# Changing an antibody Fv against the cyclic AMP receptor protein

The target is the cyclic AMP receptor protein of Gammaproteobacteria.

Target sequence: MTLPGRIAQTLLNLAKQPDAMTHPDGMQIKITRQEIGQIVGCSRETVGRILKMLEDQNLISAHGKTIVVYGTR

Starting Fv, numbered sequentially along each chain: VH: EVQLQQSGPELEKPGASVKISCKASGYILTTDSFNWVKQSNGKSLEWIGNILLIVDYSSYNQKFKGRATLTVDKSSSTAYMQLKSLTSEDSAVYYCARKEFYGSSISYWGQGTTLTVSS VL: DIQMTQSPASLSASVGETVTITCRASKNIRKRLAWYQQKQGKSPQLLVYNADNLLEGVPSRFSGSGSGTQFSLKINSLQPEDFGSYYCQHFFKPPLTFGGGTKLEIK

Structure prediction before any mutation:
């Protein structure tokens, strides 16, 4: 799986966990770019670029460490 | 160049299901999304939903959730839309459209598939 | 959901005139808006992305503008090939809704 795929799948998995919060547009999770990078094995800066690409594809919205994953609710 | 080729016209009865295909050619499409759009009476456009190829994840317009199912076959770069429990209100032209991974809008549209639902 | 209110629903104009079509979003969508042209019997075609970026190959008489909730598509010096239908669509968050469309007819 490509790095964008691994990051997208990580966010989808976190959105399914019991500690994810409901959001009108899906599920909300709290995680930093650095934490994502540690999970998938890349730099914080690379995570930032990929989160922007996923946002442009309308999978997520990301503001600080708060990420809404659309359509997961 | 061939961009998106949709399956041919469909004629169905109320209560039936239909599955429309959309084949992308000339590209490896693992990072793009496919969007599906309904056009009624040659006028209004409604976004049905999309599917993100890299994770097989779909989001749906609530109006179609539960009746529409979006899938993708990554090996053939072909997207599918299945619509169940058809009524005459589903008679329309259905488009697939590709949104490029780095793009912020839809840039390629299929030729459309006409669905007629009549008793 | 974010509603897109497009006006006018129909418009008649002569060759050489300048026309403006508008879309209003019910929420701030920044510049995440596209404009499409659809000719009779054809698929929609992208004209403008990100509110004001003209797609390569689209005539320069087309221009888009706006940010936030108010957006416009302007066609200067209307040509015979410009008549058809025009639609806006937002790309801010799902559902990615369209405006109701504008049918542009030549007098």
């Amino acid at each position: 799986m490509t790095l964008p795929g691994r990051i997208a799948q990580t966010l989808l998995n976190l959105a399914k966990q019991p500690d994810a919060m409901t959001h009108p547009d899906g599920m909300q999770i709290k995680i930093t770019r650095q934490e994502i990078g540690q999970i998938v094995g890349c730099s914080r800066e690379t995570v930032g670029r990929i989160l922007k690409m996923l946002e442009d594809q309308n999978l997520i919205s990301a503001h600080g460490k708060t990420i809404v994953v659309y359509g997961t609710r | 160049e061939v961009q998106l080729q949709q399956s041919g016209p469909e004629l169905e009865k109320p209560g039936a299901s239909v599955k429309i295909s959309c084949k992308a050619s000339g590209y490896i499409l693992t990072t793009d999304s496919f969007n599906w759009v309904k056009q009624s009476n040659g006028k209004s456009l409604e976004w049905i939903g999309n599917i993100l190829l890299i994770v097989d994840y779909s989001s749906y317009n609530q109006k179609f959730k539960g009746r529409a199912t979006l899938t993708v076959d990554k090996s053939s770069s072909t997207a599918y839309m299945q619509l169940k429990s058809l009524t005459s209100e589903d008679s329309a032209v259905y488009y697939c459209a590709r949104k490029e991974f780095y793009g912020s809008s839809i840039s390629y549209w299929g030729q459309g598939t006409t669905l007629t639902v009549s008793s | 959901d974010i509603q897109m209110t497009q006006s006018p629903a129909s418009l008649s104009a002569s060759v050489g005139e300048t026309v403006t079509i508008t879309c209003r979003a019910s929420k701030n969508i920044r510049k995440r808006l596209a404009w499409y042209q659809q000719k009779q019997g054809k698929s929609p075609q992208l004209l403008v992305y990100n509110a004001d970026n003209l797609l390569e190959g689209v005539p320069s008489r087309f221009s888009g503008s706006g940010s936030g909730t108010q957006f416009s598509l302007k066609i200067n010096s209307l040509q015979p090939e410009d008549f058809g239908s025009y639609y806006c669509q937002h790309f801010f968050k799902p559902p990615l809704t369209f405006g109701g469309g504008t049918k542009l007819e030549i007098k």

All structures and binding outcomes described here are computed predictions rather than laboratory measurements.

## VH Y102F + VL R32Y + VL K93A

In the starting design, VH Y102 rests against target M53, VL R32 forms a salt bridge with target D56, and VL K93 lies against target D25 and Y70, pairing its charge with D25. Replacing all three is predicted to be very harmful, and the variant has no reliable binding pose. Losing the salt bridges is a plausible cause, but the changes cannot be judged separately.

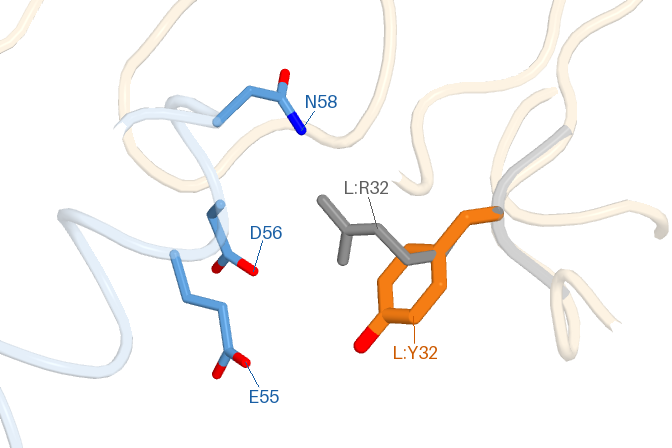
VL R32Y near target E55, D56 and N58, overlaid on the earlier pose, with the old side chain gray, the new one orange and target residues blue. Throughout, dashed lines are the polar contacts of just the one model drawn; the text follows the consensus of the predictions, so the two can differ.

## VH I54L

VH I54, in CDR-H2, touches P4 and G5 on a target helix. The change to leucine is predicted to be severely harmful, leaving the placement of the Fv uncertain. Both residues have the same size and nonpolar character, so the position of the branch may matter, though the contacts do not explain so large an effect.

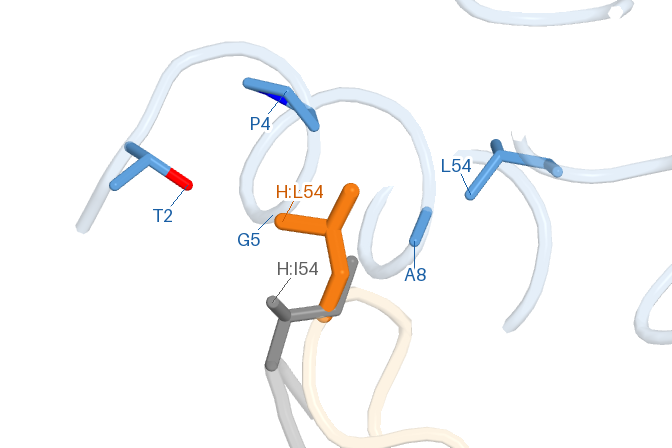
VH I54L overlaid on the earlier pose, with target T2, P4, G5, A8 and L54.

## VH K99L

VH K99, in CDR-H3, hydrogen bonds to the backbone of target D56. Leucine here is predicted to be very harmful, and no dependable complex emerges. D56 lies near the end of a helix, where exposed carbonyl oxygens welcome a positively charged donor, which leucine cannot supply.

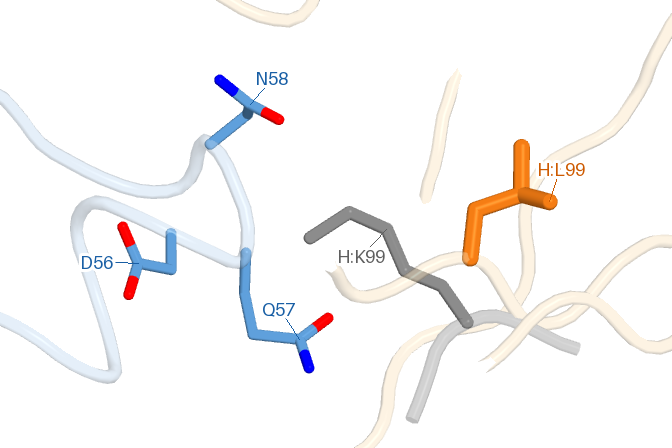
VH K99L with target D56, Q57 and N58.

## VL R32V

This variant changes only VL R32, the CDR-L1 partner in the salt bridge to target D56. The prediction is strongly harmful, with no settled pose. Valine is short and uncharged, so it probably leaves the aspartate without a partner. The earlier tyrosine also lacked the charge.

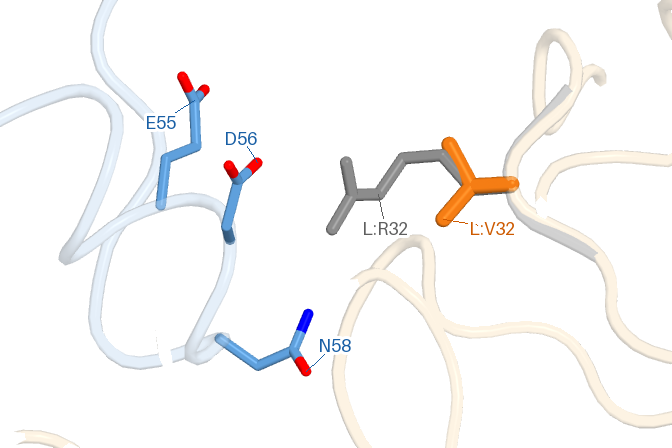
VL R32V overlaid on the earlier pose, with target E55, D56 and N58.

## VL K93Q

VL K93, in CDR-L3, contacts target Y70 and forms a salt bridge with target D25. Glutamine is predicted to be harmful, though less so than the preceding changes, and the pose is again uncertain. It retains some length and polarity but has no charge, which suggests that pairing with D25 is part of what lysine contributes.

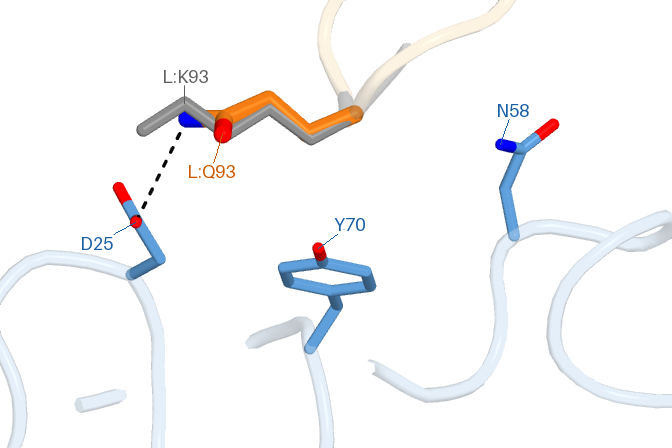
VL K93Q with target D25, N58 and Y70.

## VL L96F

VL L96, also in CDR-L3, sits against target N58. Phenylalanine is predicted to be very harmful, and the Fv finds no convincing position. This part of the loop usually lies where VH meets VL, so a rigid ring may crowd either N58 or the neighboring antibody loops.

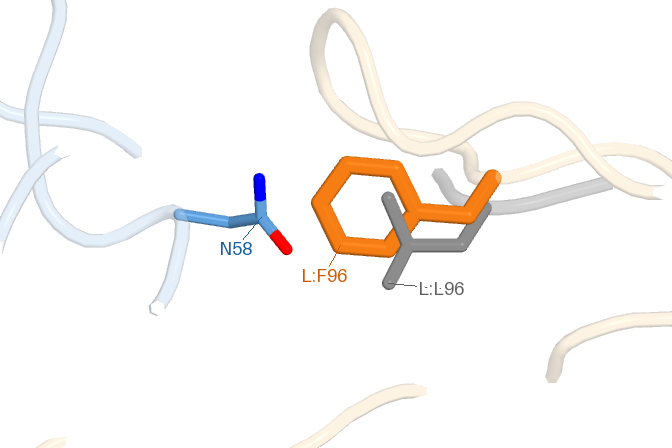
VL L96F with target N58.

## VH Y57F + VH K99Y + VL P94M

VH Y57 touches target L12, L59 and T72 and hydrogen bonds to the backbone of target Y70 and G71. VH K99 bonds to the target D56 backbone, while VL P94 contacts target N58 and Y70. Together the changes are predicted to be highly harmful, yielding no trustworthy pose. The variant loses a hydroxyl, a charge and proline's restraint on the loop, any of which could matter.

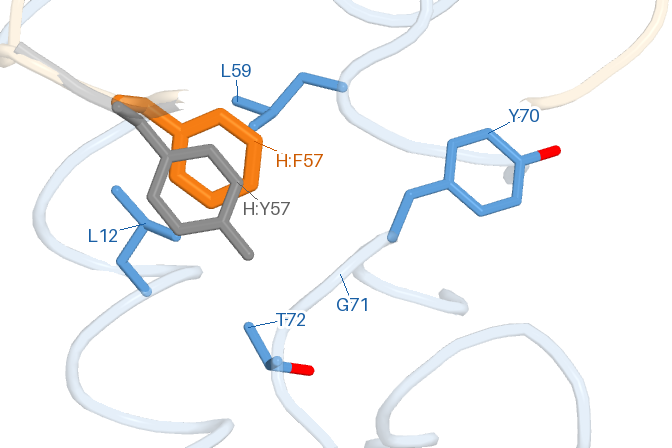
VH Y57F overlaid on the earlier pose, with target L12, L59, Y70, G71 and T72.

## VH L52T + VH I54S + VL P94H

VH L52 lies against target Q57 and L59, VH I54 against target P4 and G5, and VL P94 against target N58 and Y70. This combination is predicted to be very harmful, and its binding mode is unresolved. Smaller, polar residues may strip CDR-H2 of useful nonpolar surface, but the histidine in CDR-L3 could equally be responsible.

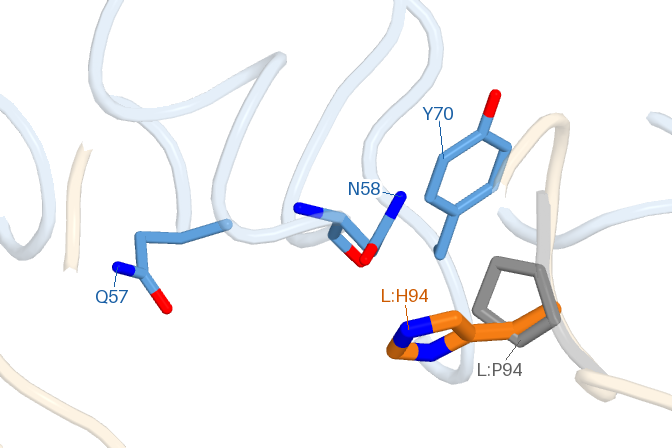
VL P94H overlaid on the earlier pose, with target Q57, N58 and Y70.

## VH F101W

VH F101, in CDR-H3, presses against M53 and Q57 on a target helix. Enlarging it to tryptophan is predicted to be severely harmful, with no credible pose. The likely reason is fit: a space that accepts a single ring may not accept a fused pair.

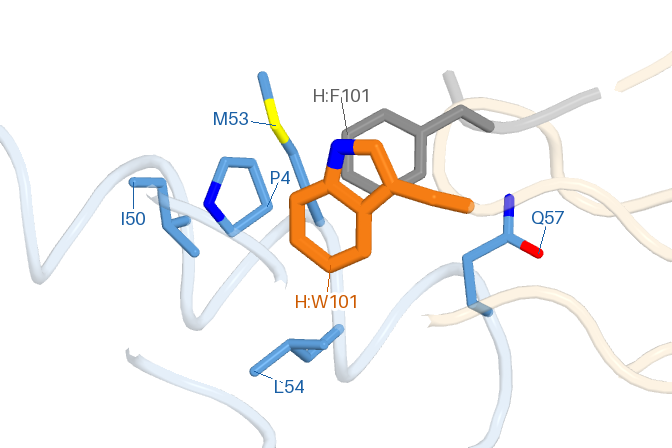
VH F101W with target P4, I50, M53, L54 and Q57.

## VH Y57H

VH Y57 spans target L12, L59 and T72 while bonding to the backbone of target Y70 and G71. Histidine is predicted to be very helpful, and this variant replaces the starting design as the running best.

VH H57 still touches L12 and L59 and keeps the hydrogen bond to the Y70 backbone. It now leans on G71 without bonding to it, and the T72 contact disappears, as does that between VH V55 and target G5. A compact polar ring may meet the target backbone more comfortably, although the contacts alone do not account for the size of the gain.

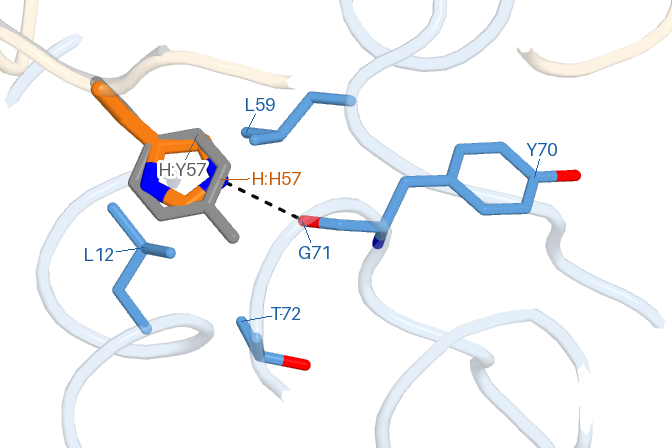
VH Y57H with target L12, L59, Y70, G71 and T72.

## VH K99A

In the running best, VH K99 bonds to the target D56 backbone, rests against target Q57 and also bonds to Q57 through its own main chain. Alanine is predicted to be very harmful, and a clear pose is lost. Since alanine retains the main chain, the long, charged side chain appears to be what is missed, as with leucine.

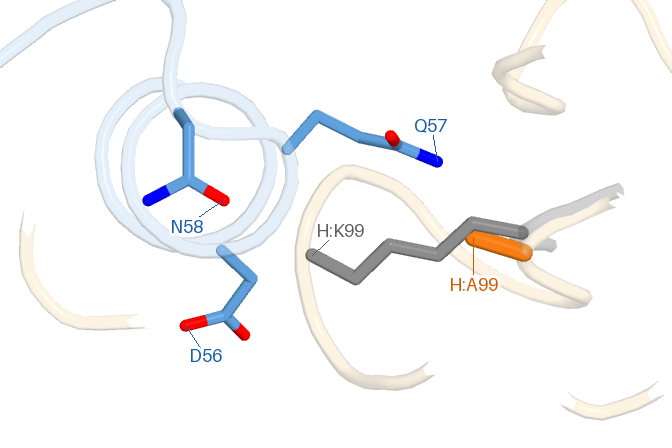
VH K99A overlaid on the earlier pose, with target D56, Q57 and N58.

## VH L52F

VH L52, in CDR-H2, contacts target Q57 and L59. Phenylalanine is predicted to be helpful and joins VH H57 in the running best. The ring keeps both contacts and extends to target N58. Its broader face probably covers more of the surface where the target helix turns into a loop.

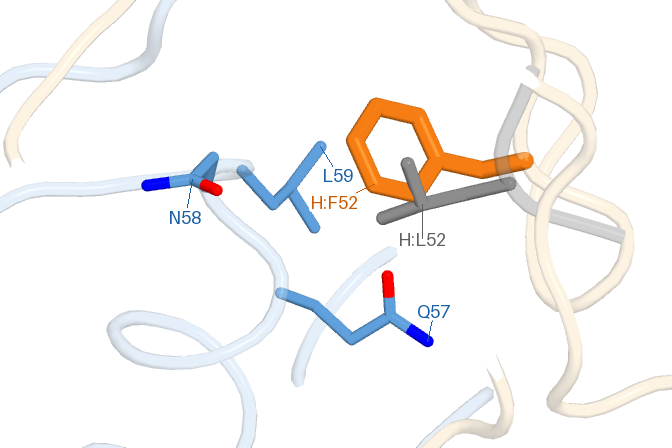
VH L52F with target Q57, N58 and L59.

## VL F91L

VL F91, in CDR-L3, hydrogen bonds to target N58 through its main chain. Leucine is predicted to be harmless, with no clear gain, so the running best keeps phenylalanine. VL L91 makes the same bond, as expected of an interaction that does not directly involve the side chain.

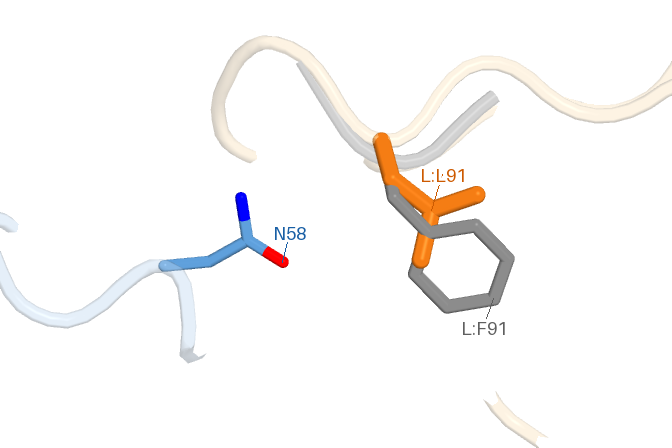
VL F91L with target N58.

## VH I28T + VH K99R + VL I29V

VH I28 and VL I29, each in the first CDR of its chain, have no lasting contact with the target. VH K99 bonds to the target D56 backbone and, through its main chain, to target Q57. The combination is predicted to be helpful, and all three changes enter the running best.

VH T28 and VL V29 remain out of contact. VH R99 keeps the D56 bond, lies along Q57 in place of the main-chain bond, and adds a hydrogen bond to target N58. The main chains of VH F101 and VH G103 now bond to Q57, and that of VL F92 to N58, while VH S33 loses its bond to Q57 and VH F52 its contact with N58. Arginine's branched, charged tip could help organize this network, but its share of the gain is not isolated.

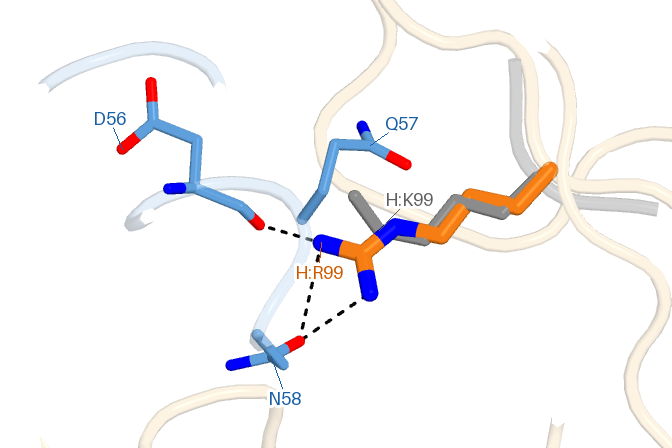
VH K99R with target D56, Q57 and N58.

## VH E100Y

VH E100, in CDR-H3, uses its main chain to hydrogen bond to target Q57. Tyrosine is predicted to be harmful and is not kept.

VH Y100 makes no persistent target contact, and its neighbor VH F101 leaves target P4, M53 and L54. VH T31 picks up P4 and M53, and VH I54 touches target G5. The pattern suggests a shift of CDR-H3 or of the whole Fv, so a side chain can matter even when its residue binds through the main chain.

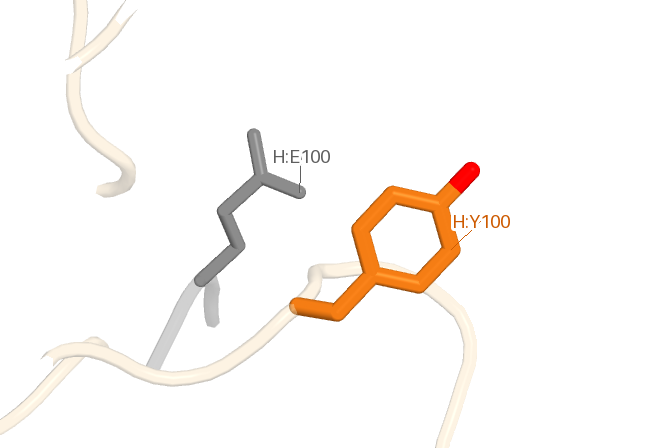
VH E100Y with the old binder overlaid on the new pose and no target residue near enough to draw.

## VH T30E + VH F52L + VH R99I

VH T30 has no regular target partner, VH F52 covers target Q57 and L59, and VH R99 lies along Q57 while bonding to target N58 and the D56 backbone. This set is predicted to be harmful, so the running best stands.

VH E30 gains contact and a hydrogen bond with target T2, but VH L52 touches only L59. VH I99 contacts Q57 and bonds to it through the main chain, losing D56 and N58. VH S33 regains Q57, and VH I54 touches target P4 and G5. Meanwhile, VH F101 loses P4 and its bond to Q57, and VH K65 loses a bond to the target R73 backbone. The peripheral gains seem not to repay the central losses, though no single change can be blamed from this variant.

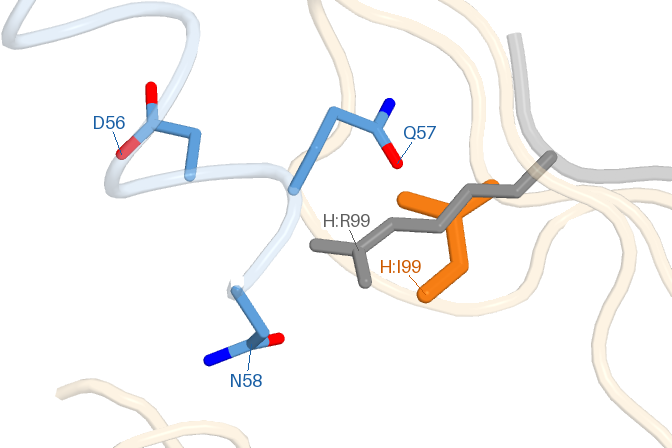
VH R99I with target D56, Q57 and N58.

## VH F52L

Here the only change is at VH F52, which lies across target Q57 and L59. Returning to leucine is predicted to be harmful, and phenylalanine stays. VH L52 retains L59 but no longer reaches Q57. This supports the value of the broader ring and could explain at least part of the previous variant's decline.

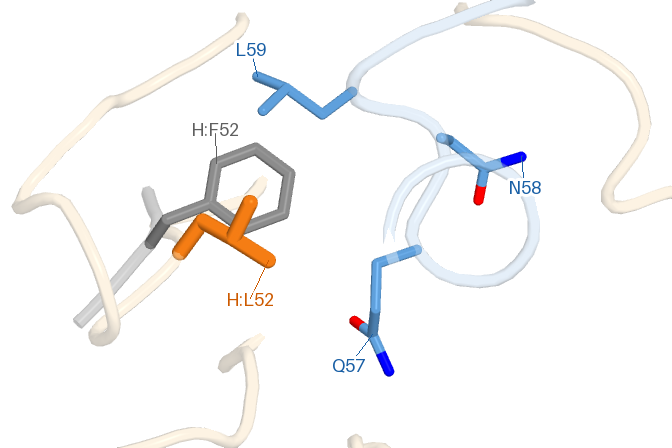
VH F52L with target Q57, N58 and L59.

## The resulting design and what the target favors

The best design overall carries VH I28T + VH L52F + VH Y57H + VH K99R + VL I29V. It has a confidently modelled interface and is predicted to bind far better than the starting Fv.

Its sequence: VH: EVQLQQSGPELEKPGASVKISCKASGYTLTTDSFNWVKQSNGKSLEWIGNIFLIVDHSSYNQKFKGRATLTVDKSSSTAYMQLKSLTSEDSAVYYCARREFYGSSISYWGQGTTLTVSS VL: DIQMTQSPASLSASVGETVTITCRASKNVRKRLAWYQQKQGKSPQLLVYNADNLLEGVPSRFSGSGSGTQFSLKINSLQPEDFGSYYCQHFFKPPLTFGGGTKLEIK

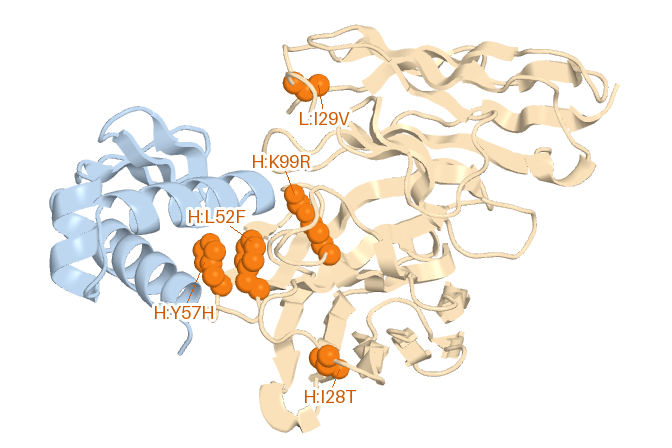
The whole final complex, with the target pale blue, the binder pale orange and the side chains that differ from the start as orange spheres.

The predictions favor an interface centered on target D56, Q57 and N58, where a helix ends. Long, positive side chains suit VH 99 and VL 32, which both meet D56, and lysine suits VL 93 beside target D25. The main chains of VH E100, VH F101, VH G103, VL F91 and VL F92 bond to Q57 or N58, so the shapes of both CDR3 loops appear worth preserving.

Around this center, the predictions favor rings of particular sizes. Phenylalanine at VH 52 covers target Q57 and L59, and histidine at VH 57 touches target L12 and L59 while bonding to the Y70 backbone. Phenylalanine at VH 101 fits against target P4, M53, L54 and Q57.

The changes to avoid, on these predictions, are removing those positive charges, shrinking VH F52, and adding bulk at VH 100, VH 101 or VL 96. Even leucine at VH 54 fares poorly in the starting design, whereas VL 91, which binds through its main chain, accepts either phenylalanine or leucine.